# Variants of a helical minibinder against QueD

Target, the queuosine biosynthesis protein QueD from Methanobrevibacter: MLTLVSEHRIYGCHKLKDQGGKCTQWHGHQYRVILTLQAPYKDLDYRNMIMDTYDIEAIFNEFIGVDHLNLNEFMDSENPTMEEMSKFFYDGLKDKIECLVSVGVYETPETGVTYTPME

Starting minibinder, 81 residues: GIREEFLSLLEEYEKKVEENPENYKELAAELRERLDKVFHEYGDEDMSSTYTILQVLLREAAEENAEEVLEAIRDFKEALQ

In silico complex, binder last:
Amino acid sequence: MLTLVSEHRIYGCHKLKDQGGKCTQWHGHQYRVILTLQAPYKDLDYRNMIMDTYDIEAIFNEFIGVDHLNLNEFMDSENPTMEEMSKFFYDGLKDKIECLVSVGVYETPETGVTYTPME
Amino acid sequence: GIREEFLSLLEEYEKKVEENPENYKELAAELRERLDKVFHEYGDEDMSSTYTILQVLLREAAEENAEEVLEAIRDFKEALQ
């Protein structure tokens, strides 16, 4: 069994209170998004890859759409937590990235949440 | 440092938008590009939150009107002082 880990970075912010427009009402992060793929060694393609990492990057960037995310709007959520983000990103990417088994979201280098779907 | 650079750009573009409010979309886009260059040149993780909020609010304000762009600039000038 092989595991491919692909790390991506996004800038996102979310509103803490319903007082629109004021910068002190927002909280922003540089998130690390960790896409984890798994496949048996026997299932490698003709280039000996689970998936081309350039294709993973392109799919992820298309899903995100913009350089800086308003997470409340992007996710239609009043409280976009790492927990909600990890599941939201998995659900949005699972049909586009073959062998995707989990999505991790880290607000800091030390703190993150990983969503792994139940069977 | 990066705070002073951001303030300098915000002061410059406040004046530009006040003098040419019809150009607010282009001026906001220019400001966002220059802020991006400064942020990545410094590589300052402590300013990551402020940078992200500024980019989002300027982009959203530029979808509205010149007054919204000015309000966003002035709000951030105050917050960074």

The site on QueD was built around two strand segments, Tyr11 to Cys13 and Trp26 to Gln30, bordered by Lys22 and Cys23 and by a loop carrying His68 and Asn70. The binder laid helix 3 across this surface, while Phe39 from its helix 2 met target Tyr11 and Phe76 from its helix 4 met target Cys23.

All structures were predicted, and all changes in binding were computed from them rather than measured. Each mutant was made from the best design so far, called the template, and mutated residues always belong to the binder.

## 1. Positions 18, 53 and 75

The first mutant had lysine in place of Glu18, valine in place of Ile53 and glutamate in place of Asp75. It came out level with the starting design in the prediction.

Position 18, on helix 1, made no lasting contact either way. On helix 3, isoleucine had reached target Cys23, Trp26 and His27, whereas valine kept only Trp26. On helix 4, glutamate turned a glancing approach into contact with target Lys22 and a hydrogen bond to the Cys23 backbone. Loss and gain may have cancelled, and the starting design remained the template.

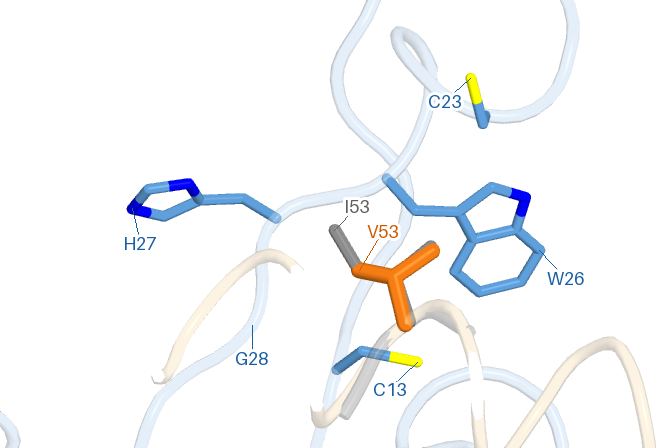
Valine (orange) in place of Ile53 (gray), with target residues including Cys23, Trp26 and His27 in blue. The close-ups each come from a single predicted structure, whose polar contacts are dashed; only those that persist from model to model count as bonds in the text.

## 2. Position 45

Aspartate in place of Glu45 left predicted binding about the same and was not kept. The glutamate, on helix 3, had only brushed target Gln30, and the shorter acid had no regular partner, so there was probably little to lose.

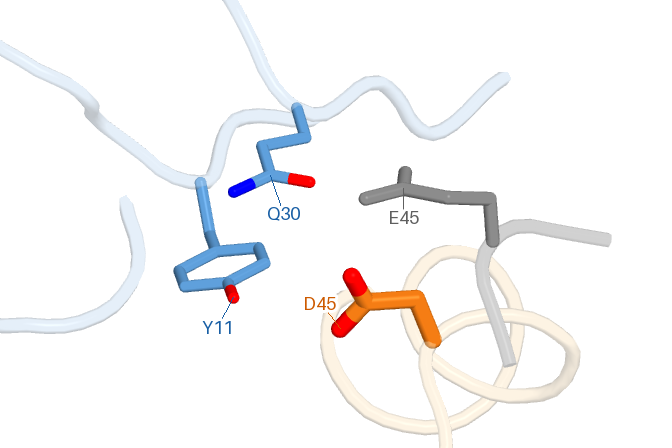
Aspartate in place of Glu45, shown with target Tyr11 and Gln30.

## 3. Position 48

With alanine in place of Ser48, the calculation showed no real preference, and the template stood. This helix 3 serine had grazed target Tyr11, His29 and Gln30, and alanine engaged none of them steadily. The hydroxyl apparently contributed little.

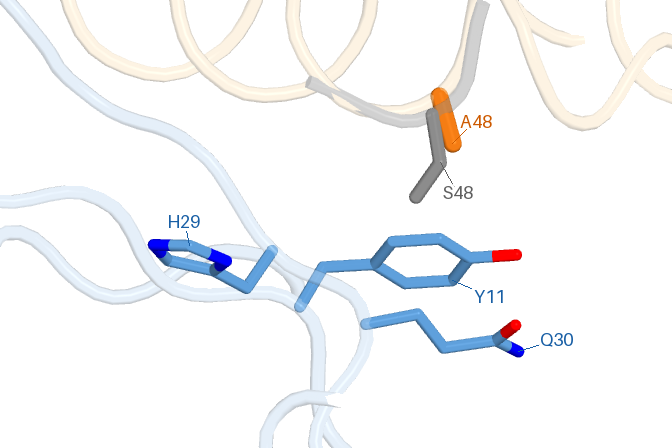
Alanine in place of Ser48, with target Tyr11, His29 and Gln30.

## 4. Position 48

Valine in place of Ser48 improved the modelled interface. It settled against target Tyr11, His29 and Gln30, which serine had only skimmed, and binder Thr52 gained contact with target Gly28. A branched nonpolar side chain seems to have filled space beside the two rings that serine and alanine left open. This mutant became the template.

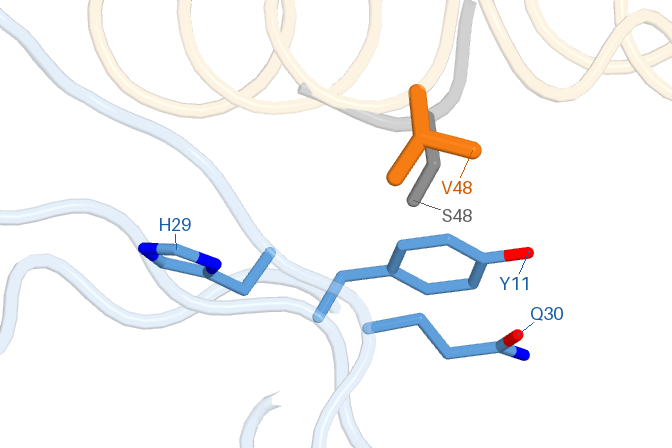
Valine in place of Ser48, with target Tyr11, His29 and Gln30.

## 5. Position 60

Glutamine in place of Glu60 was neither favored nor disfavored by the calculation. The helix 3 glutamate had hydrogen-bonded to target Asn70 while lying near the like charge of target Glu73. Glutamine bonded to both, and binder Arg32 gained a hydrogen bond to target His68. The contacts do not explain why this brought no advantage. Glu60 stayed.

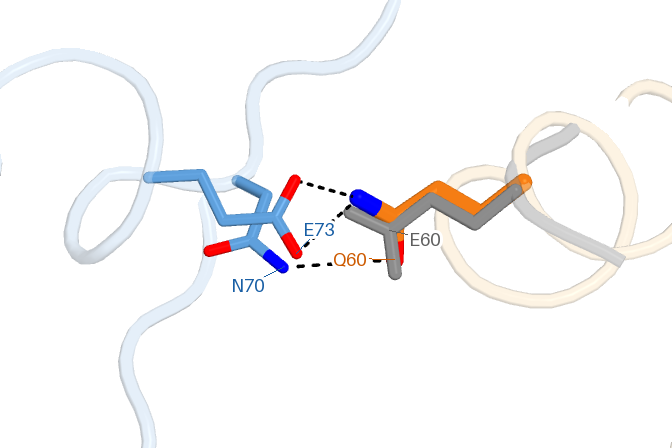
Glutamine in place of Glu60, alongside target Asn70 and Glu73.

## 6. Position 57

The mutant with phenylalanine in place of Leu57 was predicted to bind more tightly. Leucine, on helix 3, had rested against target Cys23 and Trp26, and the ring kept both while extending to Lys22. Binder His40 also gained a hydrogen bond to target Tyr11, and binder Asp75 met target Cys23 and bonded to its backbone. The broader aromatic face probably covered this patch more fully, and Phe57 was carried forward.

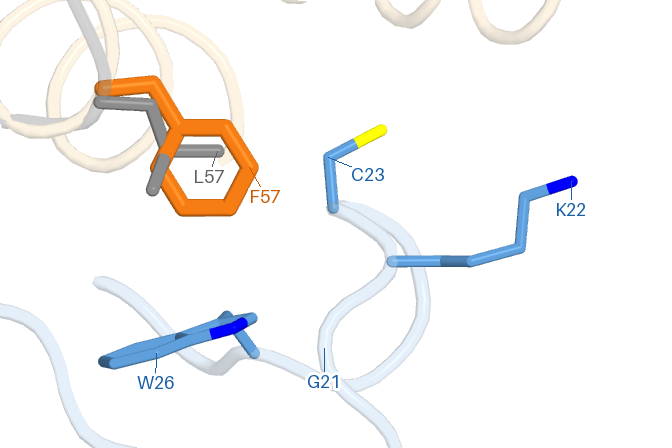
Phenylalanine in place of Leu57, with target Lys22, Cys23 and Trp26.

## 7. Positions 55, 57 and 75

Phenylalanine in place of Gln55, valine in place of Phe57 and proline in place of Asp75 came together, and the modelled interface deteriorated.

Position 55 still lay against target His68, but Val57 gave up target Lys22 and Cys23, keeping only Trp26. Proline lost the hydrogen bond to the Cys23 backbone and may have strained helix 4. Binder Ile53 and Arg59 also parted from target Cys23 and Val66, respectively. The blame could not be assigned to one mutation, and none was kept.

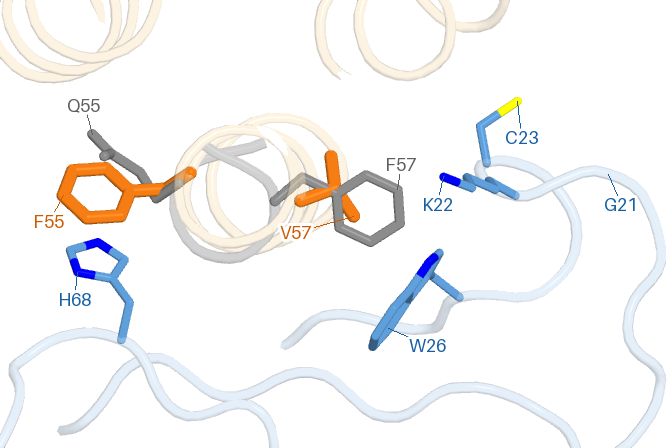
Valine in place of Phe57 and phenylalanine in place of Gln55, with target Lys22, Cys23, Trp26 and His68.

## 8. Position 51

Serine in place of Tyr51 made little difference to the prediction. The helix 3 tyrosine had touched target Tyr11 and His68 and hydrogen-bonded to the latter, and serine did none of this. The recently gained contacts of binder His40 and Asp75 disappeared too. Binder Thr52 picked up target His68, but that hardly explains so mild a result. The template kept Tyr51.

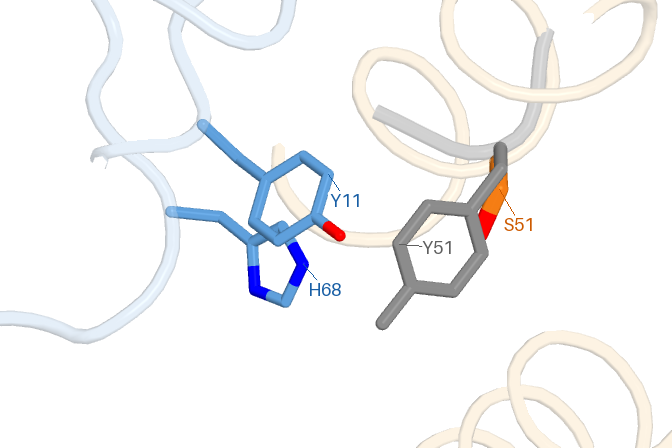
Serine in place of Tyr51, shown with target Tyr11 and His68.

## 9. Positions 53, 55 and 75

This mutant combined valine in place of Ile53, methionine in place of Gln55 and glutamate in place of Asp75. It came out ahead in the prediction, and all three mutations entered the template.

Val53 held target Trp26 and His27 but lost Cys23, while Glu75 touched Cys23 without aspartate's backbone hydrogen bond. Met55, on helix 3, lay against target His68 as glutamine had. Binder Ser49 gained a hydrogen bond to target His27, and binder Val48 lost target Gln30. The mutations at 53 and 75 had brought no gain in the first mutant, which points toward methionine as a better, less polar partner for the histidine ring. That was a different template, however, and methionine was not tested alone.

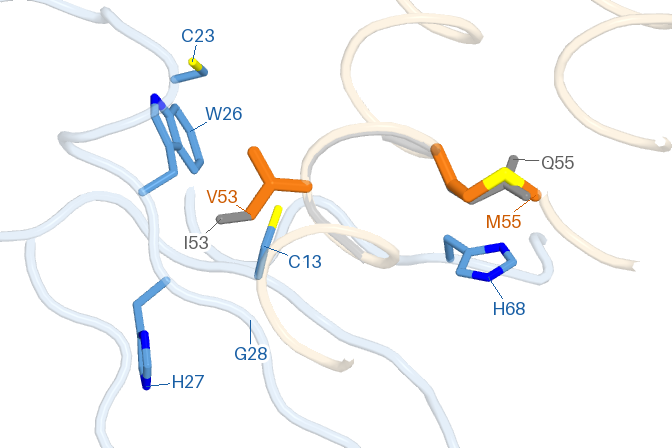
Valine in place of Ile53 and methionine in place of Gln55, with target Cys23, Trp26, His27 and His68.

## 10. Positions 23, 55 and 57

With aspartate in place of Asn23, glutamine in place of Met55 and leucine in place of Phe57, the binder was predicted to bind more weakly. Its position 23, in a loop, had no stable contact before or after. Gln55 still met target His68, but Leu57 kept only target Cys23, losing Lys22 and Trp26. Although binder Val48 regained target Gln30, the two reversions plausibly undid earlier gains, in unknown shares. The template was unchanged.

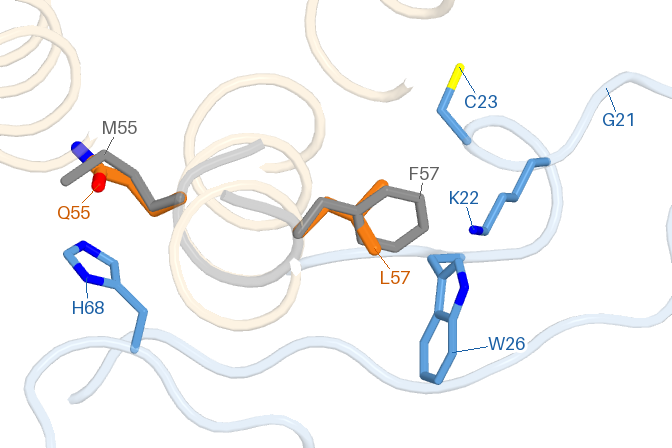
Leucine in place of Phe57 and glutamine in place of Met55, with target Lys22, Cys23, Trp26 and His68.

## 11. Positions 53, 57 and 79

The combination of proline in place of Val53, tyrosine in place of Phe57 and serine in place of Ala79 was strongly disfavored by the calculation and was dropped.

Pro53 exchanged target His27 for Cys13, Tyr57 lost target Cys23, and position 79 on helix 4 stayed marginal. Binder Ser49 lost its hold on target His27 and Gly28, hydrogen bonds included. Proline cannot donate the helical hydrogen bond to Ser49 one turn earlier, so a distorted helix 3 is a likely cause, though not an isolated one.

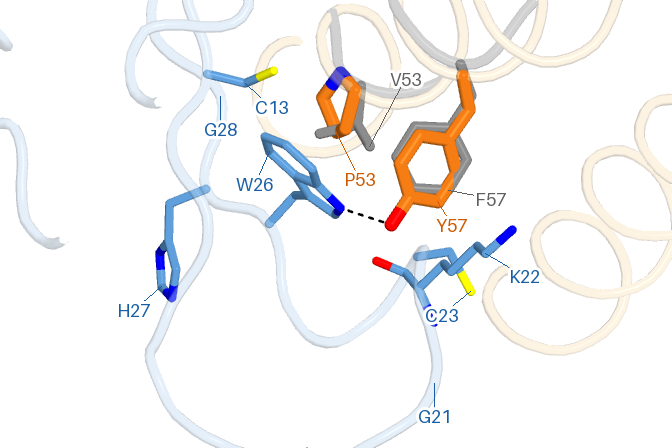
Proline in place of Val53 and tyrosine in place of Phe57, with target Cys13, Lys22, Cys23, Trp26 and His27.

## 12. Position 39

Tyrosine in place of Phe39 roughly tied with the template in the prediction and was not adopted. Either ring reached from helix 2 to target Tyr11, suggesting that the hydroxyl added little. Binder Ser49 and Val53 both lost target His27 without evident cost.

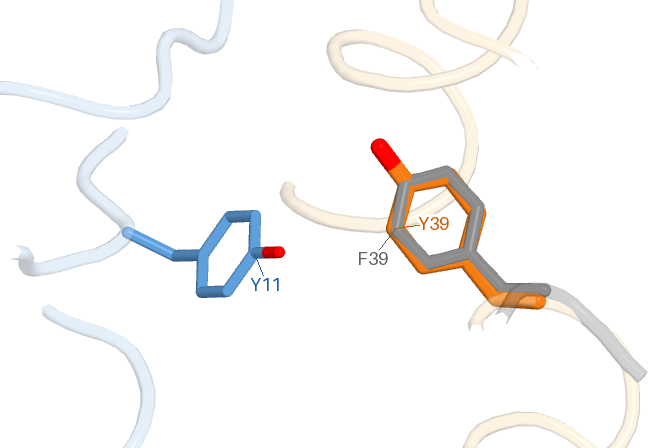
Tyrosine in place of Phe39, beside target Tyr11.

## 13. Positions 52, 56 and 60

Here helix 3 received methionine in place of Thr52, threonine in place of Val56 and serine in place of Glu60. The mutant fell far behind in the prediction and was set aside.

It could not be placed reliably on the target, so its contacts are unknown. In the template, Thr52 had sat against target Tyr11, Gly12 and Gly28, Val56 against target Cys13, His68 and Asn70, and Glu60 had bonded to Asn70. Crowding at the glycines, a hydroxyl in a packed position and a shortened polar side chain could each have contributed.

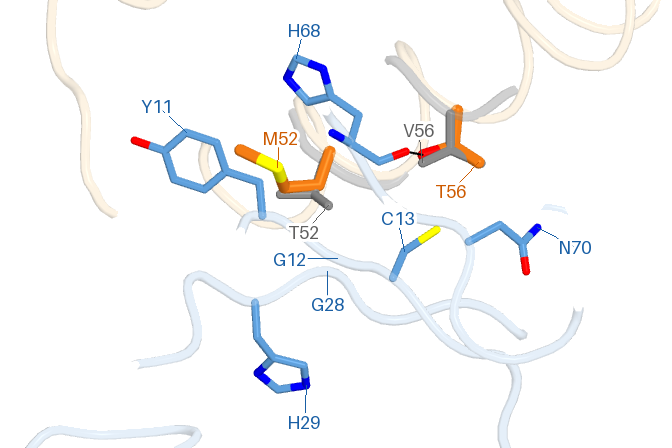
Methionine in place of Thr52 and threonine in place of Val56, with target Tyr11, Gly12, Cys13, Gly28, His68 and Asn70.

## 14. Positions 55, 60 and 75

With valine in place of Met55, serine in place of Glu60 and isoleucine in place of Glu75, the modelled interface deteriorated sharply. Val55 and Ile75 still met target His68 and Cys23, respectively, but Ser60 lost the hydrogen bond to target Asn70, and binder Ser49 lost its bond to target His27. Ser60 had now appeared in two large setbacks, which casts suspicion on it, though it had company both times. The template stood.

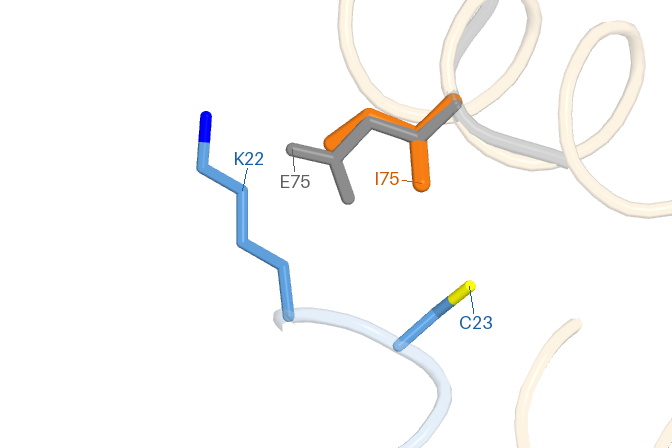
Isoleucine in place of Glu75, with target Lys22 and Cys23.

## 15. Position 48

Asparagine in place of Val48 gave weaker predicted binding. Valine had nestled against target Tyr11 and His29, whereas asparagine only grazed Tyr11 and Gln30. Taken with serine and alanine, this suggests that the position needed both bulk and nonpolar character. Valine was retained.

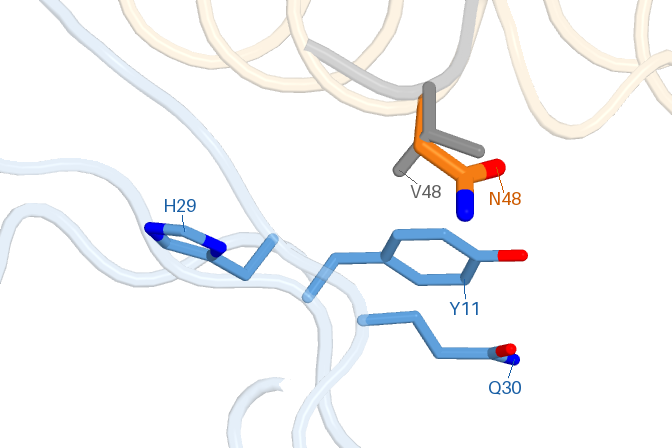
Asparagine in place of Val48, with target Tyr11, His29 and Gln30.

## 16. Position 52

Tyrosine in place of Thr52 was heavily disfavored by the calculation. The ring lost target Gly12 and spread onto His29, Gln30 and His68. Meanwhile binder Phe39 and Val48 both lost target Tyr11, and Val48 lost His29 as well. Threonine had fitted closely over the target's glycines, and a much larger residue probably pushed its neighbors off the surface. Thr52 stayed.

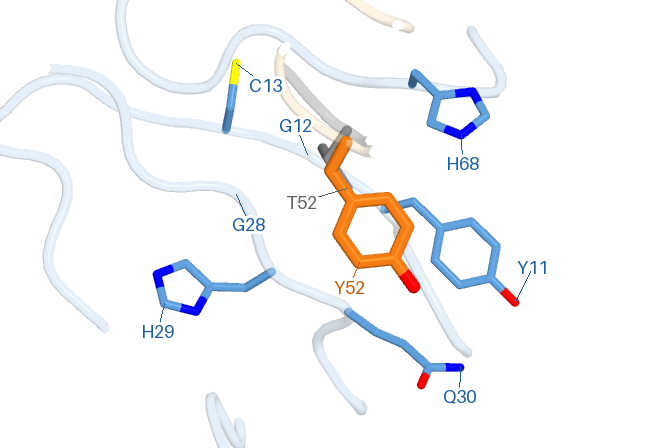
Tyrosine in place of Thr52, with target Tyr11, Gly12, Gly28, His29, Gln30 and His68.

## 17. Positions 49, 60 and 76

A mutant carrying arginine in place of Ser49, leucine in place of Glu60 and arginine in place of Phe76 was predicted to bind far more weakly and was not kept.

Arg49 still touched target Gly28 but lacked serine's hydrogen bonds to that backbone and to His27. Leu60 could not bond to target Asn70, and both Arg76 and binder Phe57 lost target Cys23. Binder Val56 gained target Leu69, apparently too little to offset losses in three places, whose separate costs are unknown.

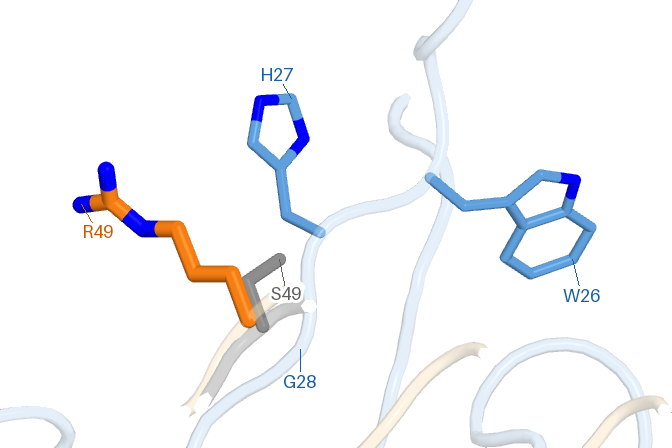
Arginine in place of Ser49, with target Trp26, His27 and Gly28.

## The resulting design

The best design overall was mutant 9, which came out far ahead of the start in the prediction and had a confidently modelled interface. It differed from the start by Val48, Val53, Met55, Phe57 and Glu75.

Its sequence: GIREEFLSLLEEYEKKVEENPENYKELAAELRERLDKVFHEYGDEDMVSTYTVLMVFLREAAEENAEEVLEAIREFKEALQ

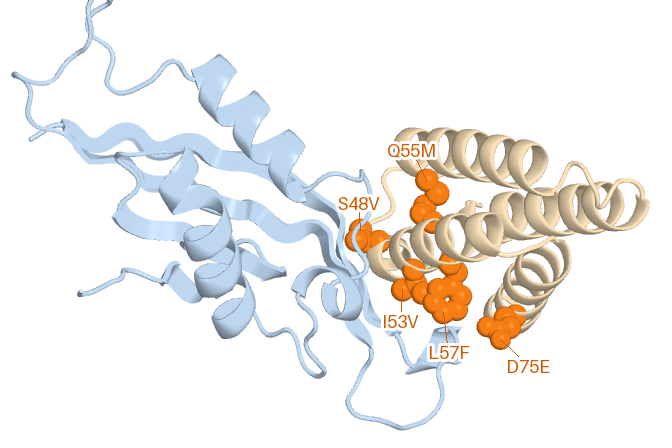
The final complex, with the target in pale blue, the binder in pale orange and side chains that differ from the start as orange spheres.

## What QueD wants from a binder

The predictions favored an intact helix 3 lying close to the target's strands. The clearest preferences, each isolated by a single mutation, were for a branched nonpolar residue at 48, against target Tyr11 and His29, and phenylalanine at 57, over target Lys22, Cys23 and Trp26. Position 52, facing the target's glycines, did far better with compact threonine than with tyrosine.

Evidence from combined mutations was less direct. It favored methionine at 55 against target His68, valine at 56, a small hydrogen-bonding residue at 49, phenylalanine at 76, and a polar side chain at 60 long enough to reach target Asn70, where glutamate and glutamine served about equally. Binder positions 39, 45 and 51 tolerated the substitutions tried.

The calculations argued against a large ring at 52 and small or polar residues at 48 and, less certainly, against proline in the contacting helices, serine or leucine at 60, and arginine at 49 or 76.